Interviewer: The target is a bacterial DEAD/DEAH box helicase, possibly just one domain of it: RAAFKSVTDGKQAAILVPTTILAFQHYKTFKDRLKDFPVTVDYVNRFKSAKEKKETLQKLSEGKIDIIVGTHGLLGKEVKFKDLGIMIID

The starting nanobody, numbered sequentially along its chain, is: EVQLVESGGGLVQAGGSLRLSCVASGIIFILGVMAWYRQPPGNERDWVATIFGRRTWYADSVKGRFTVSRDNAKNTLYLQMNSLEPEDTATYYCWDILRGIWGQGTLVTVSS

Predicted starting complex, target first:
Amino acid sequence: RAAFKSVTDGKQAAILVPTTILAFQHYKTFKDRLKDFPVTVDYVNRFKSAKEKKETLQKLSEGKIDIIVGTHGLLGKEVKFKDLGIMIID
Amino acid sequence: EVQLVESGGGLVQAGGSLRLSCVASGIIFILGVMAWYRQPPGNERDWVATIFGRRTWYADSVKGRFTVSRDNAKNTLYLQMNSLEPEDTATYYCWDILRGIWGQGTLVTVSS
Repeated sequence: RAAFKSVTDGKQAAILVPTTILAFQHYKTFKDRLKDFPVTVDYVNRFKSAKEKKETLQKLSEGKIDIIVGTHGLLGKEVKFKDLGIMIID
Repeated sequence: EVQLVESGGGLVQAGGSLRLSCVASGIIFILGVMAWYRQPPGNERDWVATIFGRRTWYADSVKGRFTVSRDNAKNTLYLQMNSLEPEDTATYYCWDILRGIWGQGTLVTVSS
């Protein structure tokens, strides 16, 4: 069930899902649905390498990712958003 | 569990204005990436407008006449329709792009 609501009109959305596989599946679905709009979708789950995760989180903090899909780790203190507007818990 | 309910449709004369609402219902909602579509009688569903945060996009046929907006505190999406034409006659649907959920629609009829 959904438990959170964004506090701003920011440009970024975060989608929290319970499993690593669901994170990737949602990422693919959102990327396909949004392909005709200039919206960047990416994901972070625990099976990304430390290097890949660091690179993704750097892009997120710079505002280069509009929609990030991930697991509980997205709530970690090291995750920084440039302009978070919406958080959805699936 | 999440439902989208459109309202505000009706009969309006050409040149008139109408404001549609789309309310998300359930226990707790988050409006994400939202869109309006319309289905003219006997035709397929056509894209009208999309909103993501502060960013909006419009079909060419409605640019300058329609404005999409949202009120996050009320979990409500709006479509302000001005300078209505008979060709705008359609059932209007809201769509939650991230959840893949459609509303049931509200009918707009524009008389000449």

Designer: Every structure and binding outcome here is computed, not measured.

Interviewer: The first mutant is Arg55Gln+Ile97Arg. In CDR2, Arg55 forms a salt bridge with target Asp66; in CDR3, Ile97 lies against target Arg33 and Leu34. How would it fare against the starting design, our parent?

Designer: Likely far worse, with no reliable binding pose. Losing the salt bridge could hurt, as could placing a positive charge beside target Arg33.

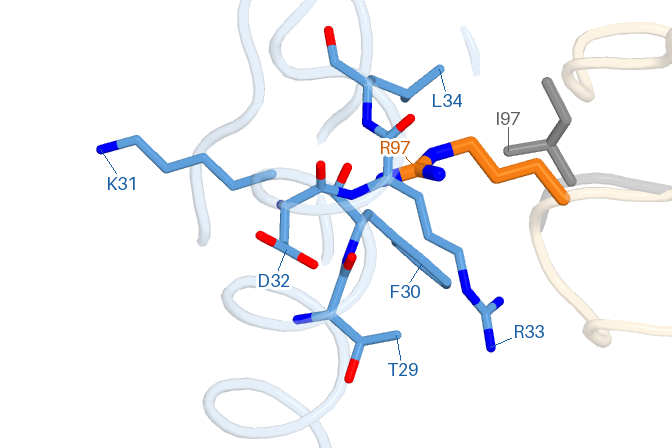
Ile97Arg overlaid on the parent's pose near target Arg33 and Leu34, with the old side chain gray, the new one orange and target residues blue. Here and below, any dashes link polar atoms that lie close in one sampled model; the discussion ignores those that don't recur across predictions.

Interviewer: Ile30Leu+Gly100Pro. Ile30 in CDR1 contacts target Lys5, while Gly100 in CDR3 grazes target Arg33. Predicted gain, loss or no change?

Designer: A large predicted loss, and the placement is uncertain. Leucine is a mild substitution, so I suspect proline restricts the CDR3 backbone.

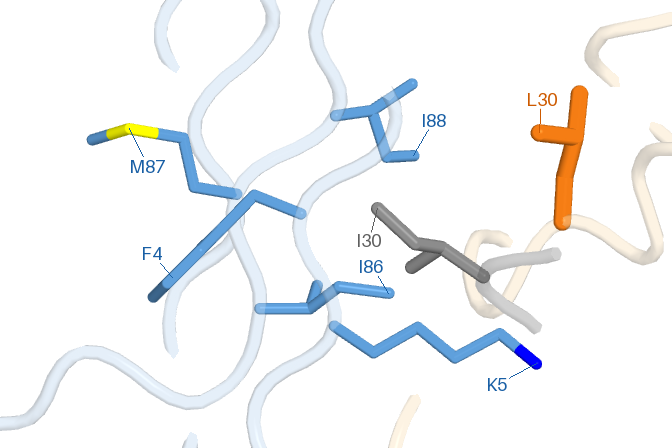
Ile30Leu near target Phe4, Lys5 and Ile86.

Interviewer: Thr50Ser+Leu98Tyr. Thr50 in CDR2 touches target Phe37. Leu98 in CDR3 meets target Phe30, and its backbone hydrogen-bonds to target Arg33. Is predicted binding up, down or flat?

Designer: Down. Ser50 keeps its contact, and Tyr98 adds target Ala2, Ile15, Ile88 and a hydrogen bond to Asp90. Binder Trp57 loses target Phe37, but the contacts don't clearly explain the drop.

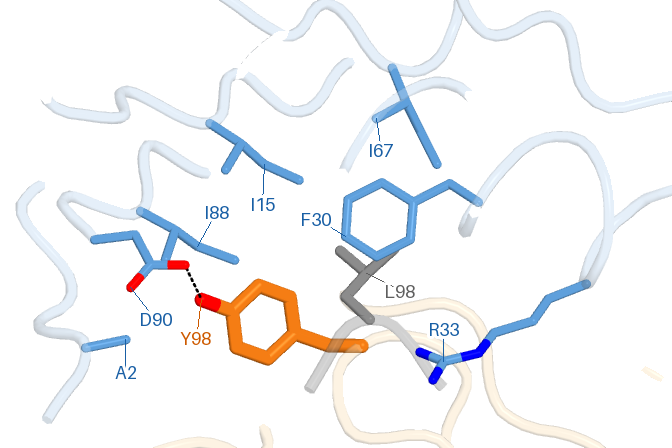
Leu98Tyr among target Ile15, Phe30, Ile88 and Asp90.

Interviewer: Ile30Trp+Leu98Phe enlarges the residues facing target Lys5 and Phe30. Does it reduce predicted affinity?

Designer: No, it leaves it about as is, so the parent stays. Trp30 reaches target Phe4, Ile86 and Ile88, and Phe98 adds target Ala13, Ile15, Ile67 and Ile88. Binder Trp57 again loses target Phe37. This hydrophobic surface seems to accept rings here without rewarding them.

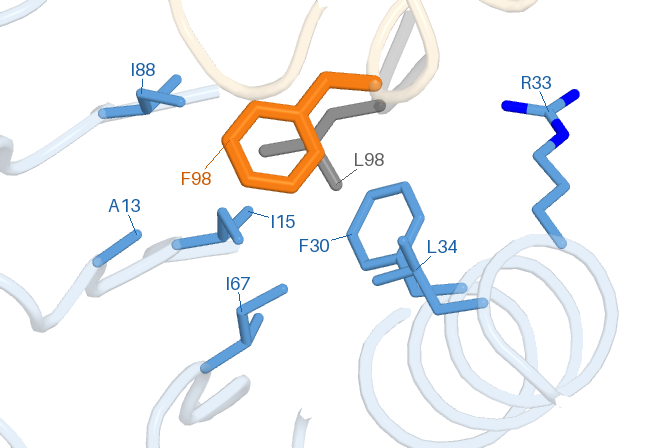
Leu98Phe among target Ala13, Ile15, Phe30 and Ile67.

Interviewer: Gly32Phe+Gly53Phe. Gly32 in CDR1 only brushes target Ile86, and Gly53 in CDR2 brushes target Asp9 and Gly10. Claim: this mutant is predicted to bind better. Agree or disagree?

Designer: Agree, and it becomes the parent. Phe32 covers target Ala13, Ile86 and Ile88, while Phe53 lies along target Lys11 to Ala13, Gly85 and Ile86. The pose shifts, costing binder Arg54 a backbone hydrogen bond to target Asp9 and a salt bridge to Asp83. Burying nonpolar surface that the glycines left open probably outweighs that.

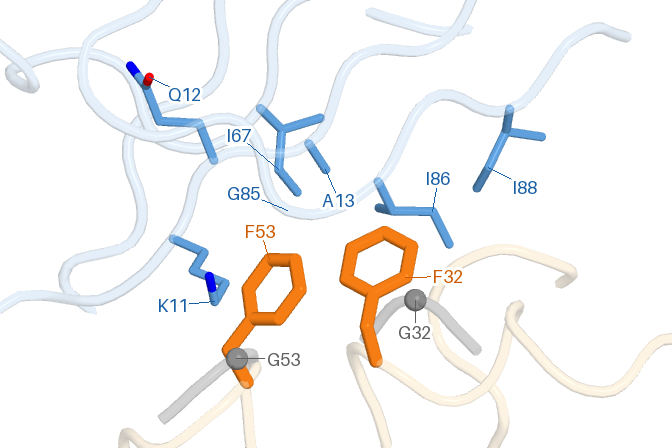
Gly32Phe and Gly53Phe around target Ala13, Ile86 and Ile88.

Interviewer: Phe52Arg+Gly100Asn. Phe52 in CDR2 rests on target Val39, Asp66 and Ile67, and Gly100 skims target Arg33. How would this compare with the parent?

Designer: Likely far worse; no convincing pose emerges. Despite the nearby aspartate, arginine probably replaces a ring poorly against valine and isoleucine. Asn100 may contribute too.

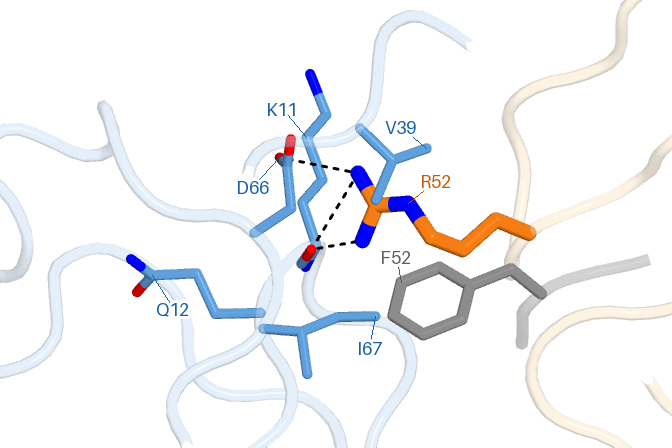
Phe52Arg near target Val39, Asp66 and Ile67.

Interviewer: Phe32Tyr+Phe52Pro alters the rings on the target's Ala13, Ile86 and Ile88 patch and its Val39 and Ile67 patch. Gain, loss or no change in the prediction?

Designer: A large loss, without a trustworthy pose. Tyrosine may bury a hydroxyl among nonpolar groups, while proline removes a ring and could distort CDR2.

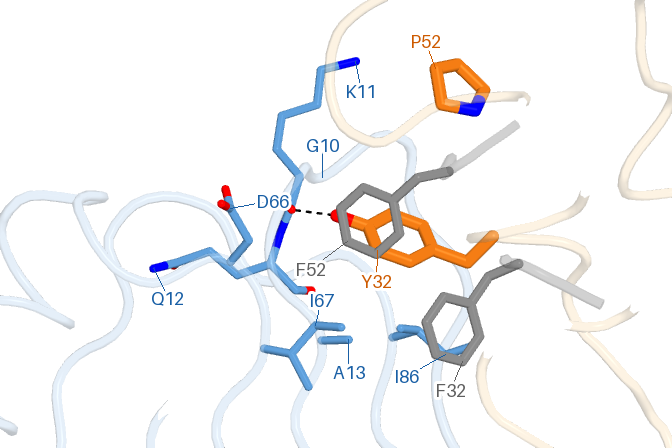
Phe32Tyr and Phe52Pro near target Ala13, Ile67 and Ile86.

Interviewer: Phe53Met+Arg55Ser. Phe53 spans target Lys11 to Ala13, Gly85 and Ile86, and Arg55 pairs with target Asp66. Up, down or flat for modelled binding?

Designer: Down. Met53 lets go of target Gln12 and Ala13, and Ser55 finds no lasting partner. A few contacts appear elsewhere, apparently too little to replace the ring and the salt bridge.

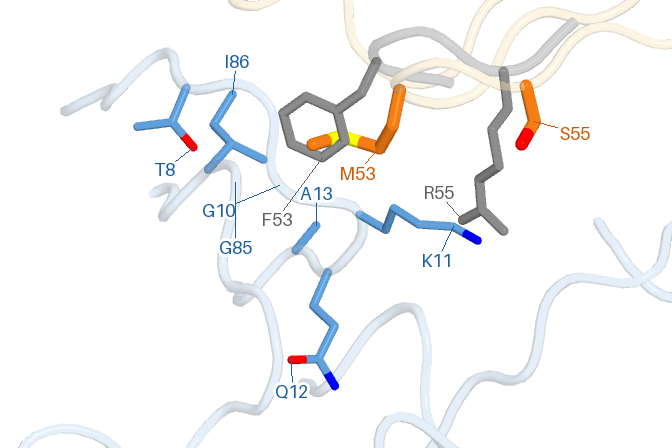
Phe53Met and Arg55Ser, with target Lys11, Gln12, Ala13 and Ile86.

Interviewer: Leu98Ile+Arg99Gly, both in CDR3. Leu98 sits on target Phe30, and Arg99 hardly meets target Arg33. Does this reduce predicted affinity?

Designer: No, it raises it, giving a new parent. Ile98 keeps its contacts and adds target Ile15, while Gly99 remains marginal. Either a snugger fit or removing a positive charge near target Arg33 could be responsible.

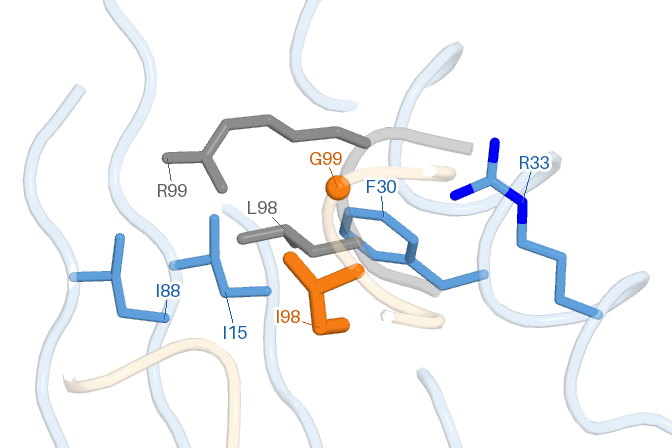
Leu98Ile and Arg99Gly beside target Ile15, Phe30 and Arg33.

Interviewer: Ile97Val+Gly100Leu. Ile97 contacts target Arg33 and Leu34 and makes a backbone hydrogen bond to Arg33, which Gly100 just grazes. Claim: predicted binding improves. Agree?

Designer: Disagree; it is predicted to be far worse. Leu100 settles against target Arg33, but Val97 loses the hydrogen bond and most of its packing. Binder Trp95 also leaves target Arg33, and Ile98 trades target Ile15 for Leu34. CDR3 seems to sit less well on this helix.

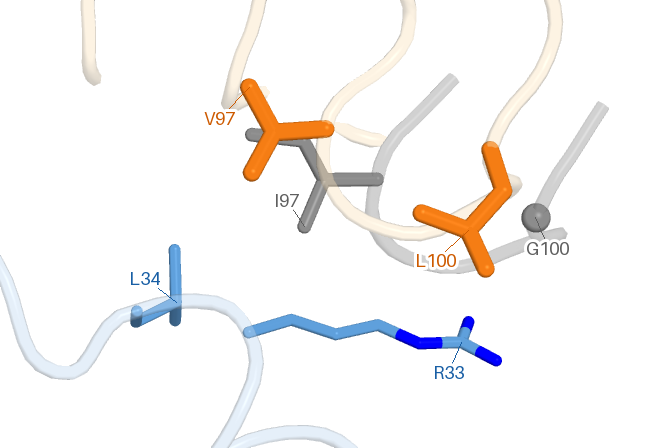
Ile97Val and Gly100Leu beside target Arg33 and Leu34.

Interviewer: Ile28Ser+Arg54His. Ile28 in CDR1 has no consistent target contact, and Arg54 in CDR2 now forms a salt bridge with target Asp9. How would the mutant fare?

Designer: Likely on par with the parent, which stays. Ser28 remains unengaged, and His54 touches and hydrogen-bonds to target Asp9. A polar partner may be enough for that loop.

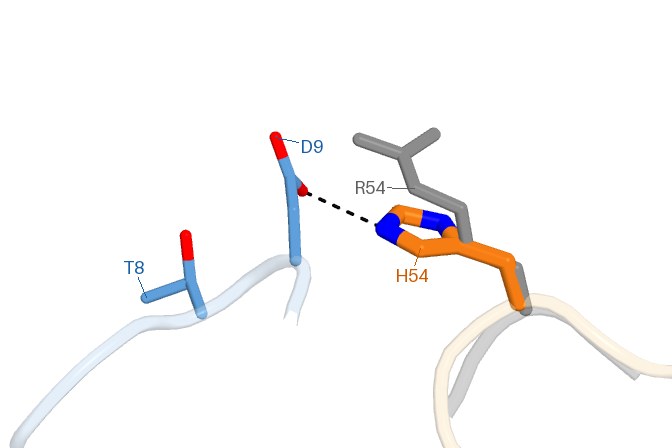
Arg54His near target Thr8 and Asp9.

Interviewer: Phe53Tyr+Arg55Glu. Phe53 covers target Gly10 to Ala13, Gly85 and Ile86. Arg55 engages target Asp66 and the backbone of Pro38. Predicted gain, loss or no change?

Designer: A large predicted loss, with no dependable pose. Glutamate would turn attraction to target Asp66 into repulsion, and the tyrosine may add to the cost.

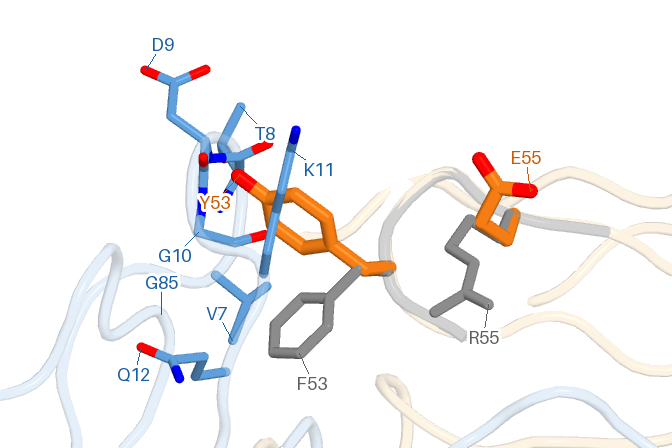
Phe53Tyr and Arg55Glu overlaid on the parent's pose, with target Asp9 to Gln12 and Gly85.

Interviewer: Phe53Tyr+Ile97Val changes that same ring and shortens the residue on target Arg33 and Leu34. Up, down or flat?

Designer: Far down in the prediction. Val97 keeps its contacts this time, but Tyr53 touches only target Asp9 to Lys11, leaving the strands. Its hydroxyl may not suit phenylalanine's site, although valine could share the blame.

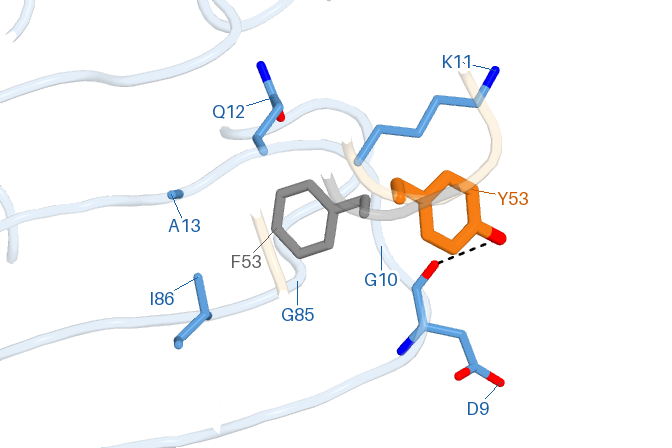
Phe53Tyr with target Asp9 to Ala13, Gly85 and Ile86.

Interviewer: Phe32Gly+Ile97Gln replaces the ring on target Ala13, Ile86 and Ile88 and the isoleucine on target Arg33 and Leu34. Does it reduce predicted affinity?

Designer: Yes, greatly, and no pose is well supported. Giving up hydrophobic packing in two loops at once is the likely cause.

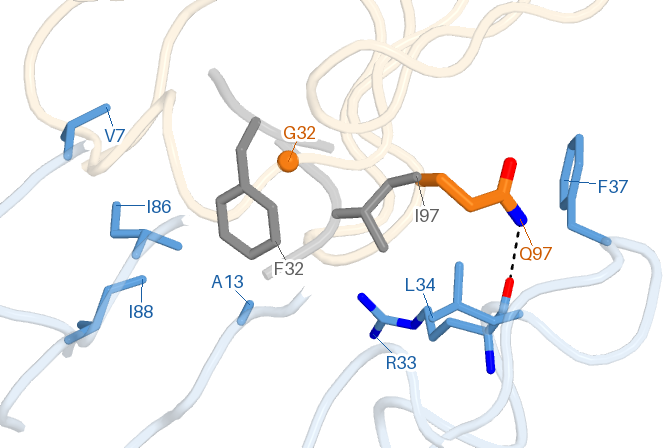
Phe32Gly and Ile97Gln, with target Ala13, Arg33, Leu34 and Ile86.

Interviewer: Phe32Met+Phe52Met. These rings lie on target Ala13, Ile86 and Ile88, and on Val39, Asp66 and Ile67, respectively. Claim: the mutant is a better predicted binder. Agree?

Designer: Disagree; it comes out far worse. Met52 keeps its partners, but Met32 holds none steadily, and binder Phe53 and Ile98 lose target Gly10 and Ile15, respectively. Hydrophobicity alone seems insufficient; a broad, rigid ring may matter.

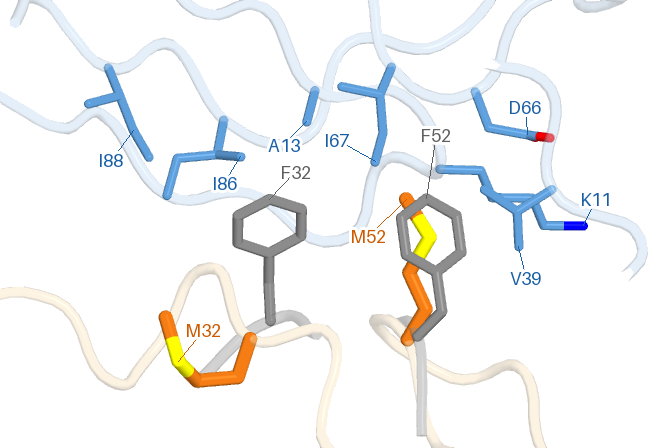
Phe32Met and Phe52Met near target Ala13, Val39, Ile67 and Ile86.

Interviewer: Val33Leu+Trp57Phe. Val33 in CDR1 just reaches target Leu34, and Trp57 in CDR2 lies on target Phe37, Pro38 and Val39. How would this one fare?

Designer: Likely better, and it becomes the parent. Leu33 only skims target Leu34 and Ile67, and Phe57 keeps target Pro38 and Val39. Elsewhere, binder Phe29 gains target Phe4, and framework residues Tyr37 and Trp47 engage target Asp36, though Ile98 loses target Ile15. The pair may let the nanobody seat more closely.

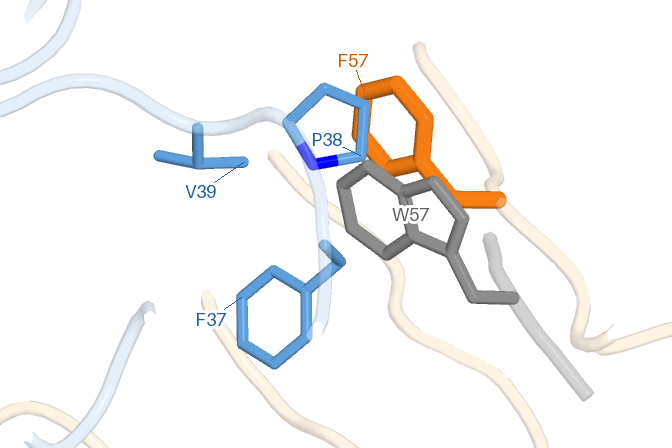
Trp57Phe beside target Phe37, Pro38 and Val39.

Interviewer: Phe53Gly+Ile98Leu restores two starting residues. Phe53 covers target Gly10 to Gln12, Gly85 and Ile86, and Ile98 touches target Phe30. Gain, loss or no change?

Designer: A predicted loss. Leu98 makes the same contacts, but Gly53 only brushes target Asp9 and Gly10. Binder Phe32 slips off target Ala13 and Ile88, and Arg54 approaches the like charge of target Lys11. The ring at 53 may help position its neighbours.

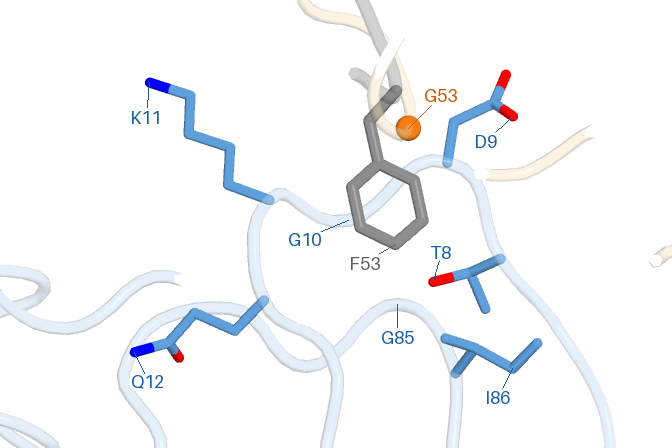
Phe53Gly near target Asp9, Gly10, Lys11 and Ile86.

Interviewer: Phe53Glu+Arg54Tyr changes that ring and the arginine paired with target Asp9. Is predicted binding up, down or flat?

Designer: Far down. Glu53 makes only glancing contacts, and Tyr54 touches target Asp9 without a salt bridge. Lost packing and a negative charge near that aspartate probably both hurt.

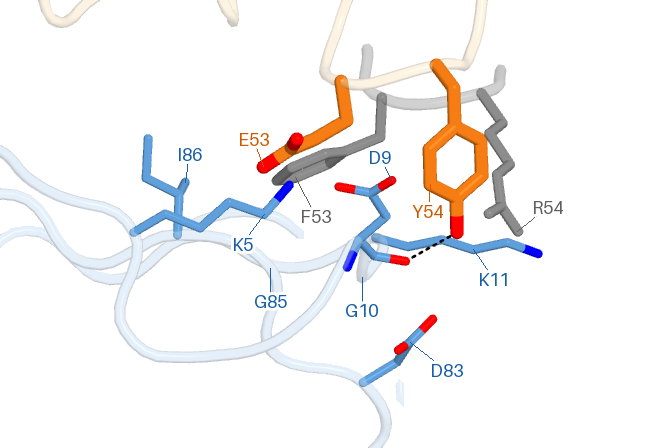
Phe53Glu and Arg54Tyr near target Asp9, Lys11 and Ile86.

Interviewer: Which design is best overall?

Designer: The one carrying Gly32Phe+Val33Leu+Gly53Phe+Trp57Phe+Leu98Ile+Arg99Gly. It is predicted to bind far better than the start, with a confidently modelled interface.

Its sequence is: EVQLVESGGGLVQAGGSLRLSCVASGIIFILFLMAWYRQPPGNERDWVATIFFRRTFYADSVKGRFTVSRDNAKNTLYLQMNSLEPEDTATYYCWDIIGGIWGQGTLVTVSS

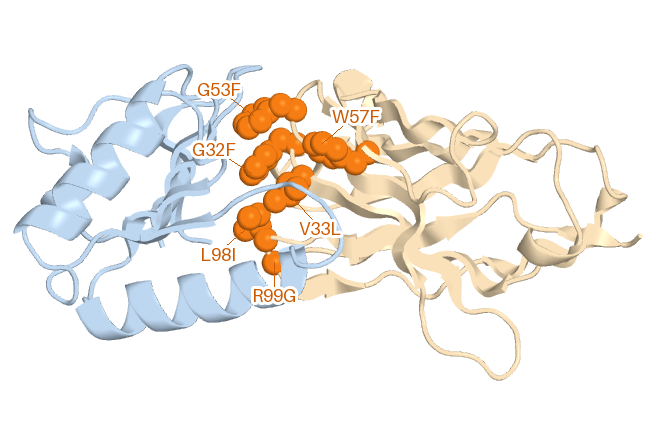
The final complex, with the target pale blue, the binder pale orange and side chains that differ from the start as orange spheres.

Interviewer: What does this target want from a binder?

Designer: The predictions favor phenylalanines at binder positions 29, 32, 52 and 53, covering the target's strands around Phe4, Ala13, Ile67, Ile86 and Ile88. They favor isoleucines at 97 and 98 against the helix bearing target Phe30, Arg33 and Leu34, with backbone hydrogen bonds to Arg33. Binder Trp47, Thr50 and Phe57 cover the target loop from Asp36 to Val39. For polar contacts, they favor Arg55 opposite target Asp66, and arginine or histidine at 54 opposite target Asp9.

They disfavor mutants that replace the rings at 32, 52 or 53, even with tyrosine or methionine, put acids near those aspartates, shorten Ile97 or make it polar, or replace Gly100. Because every mutation came with a partner, these preferences for single positions remain inferences.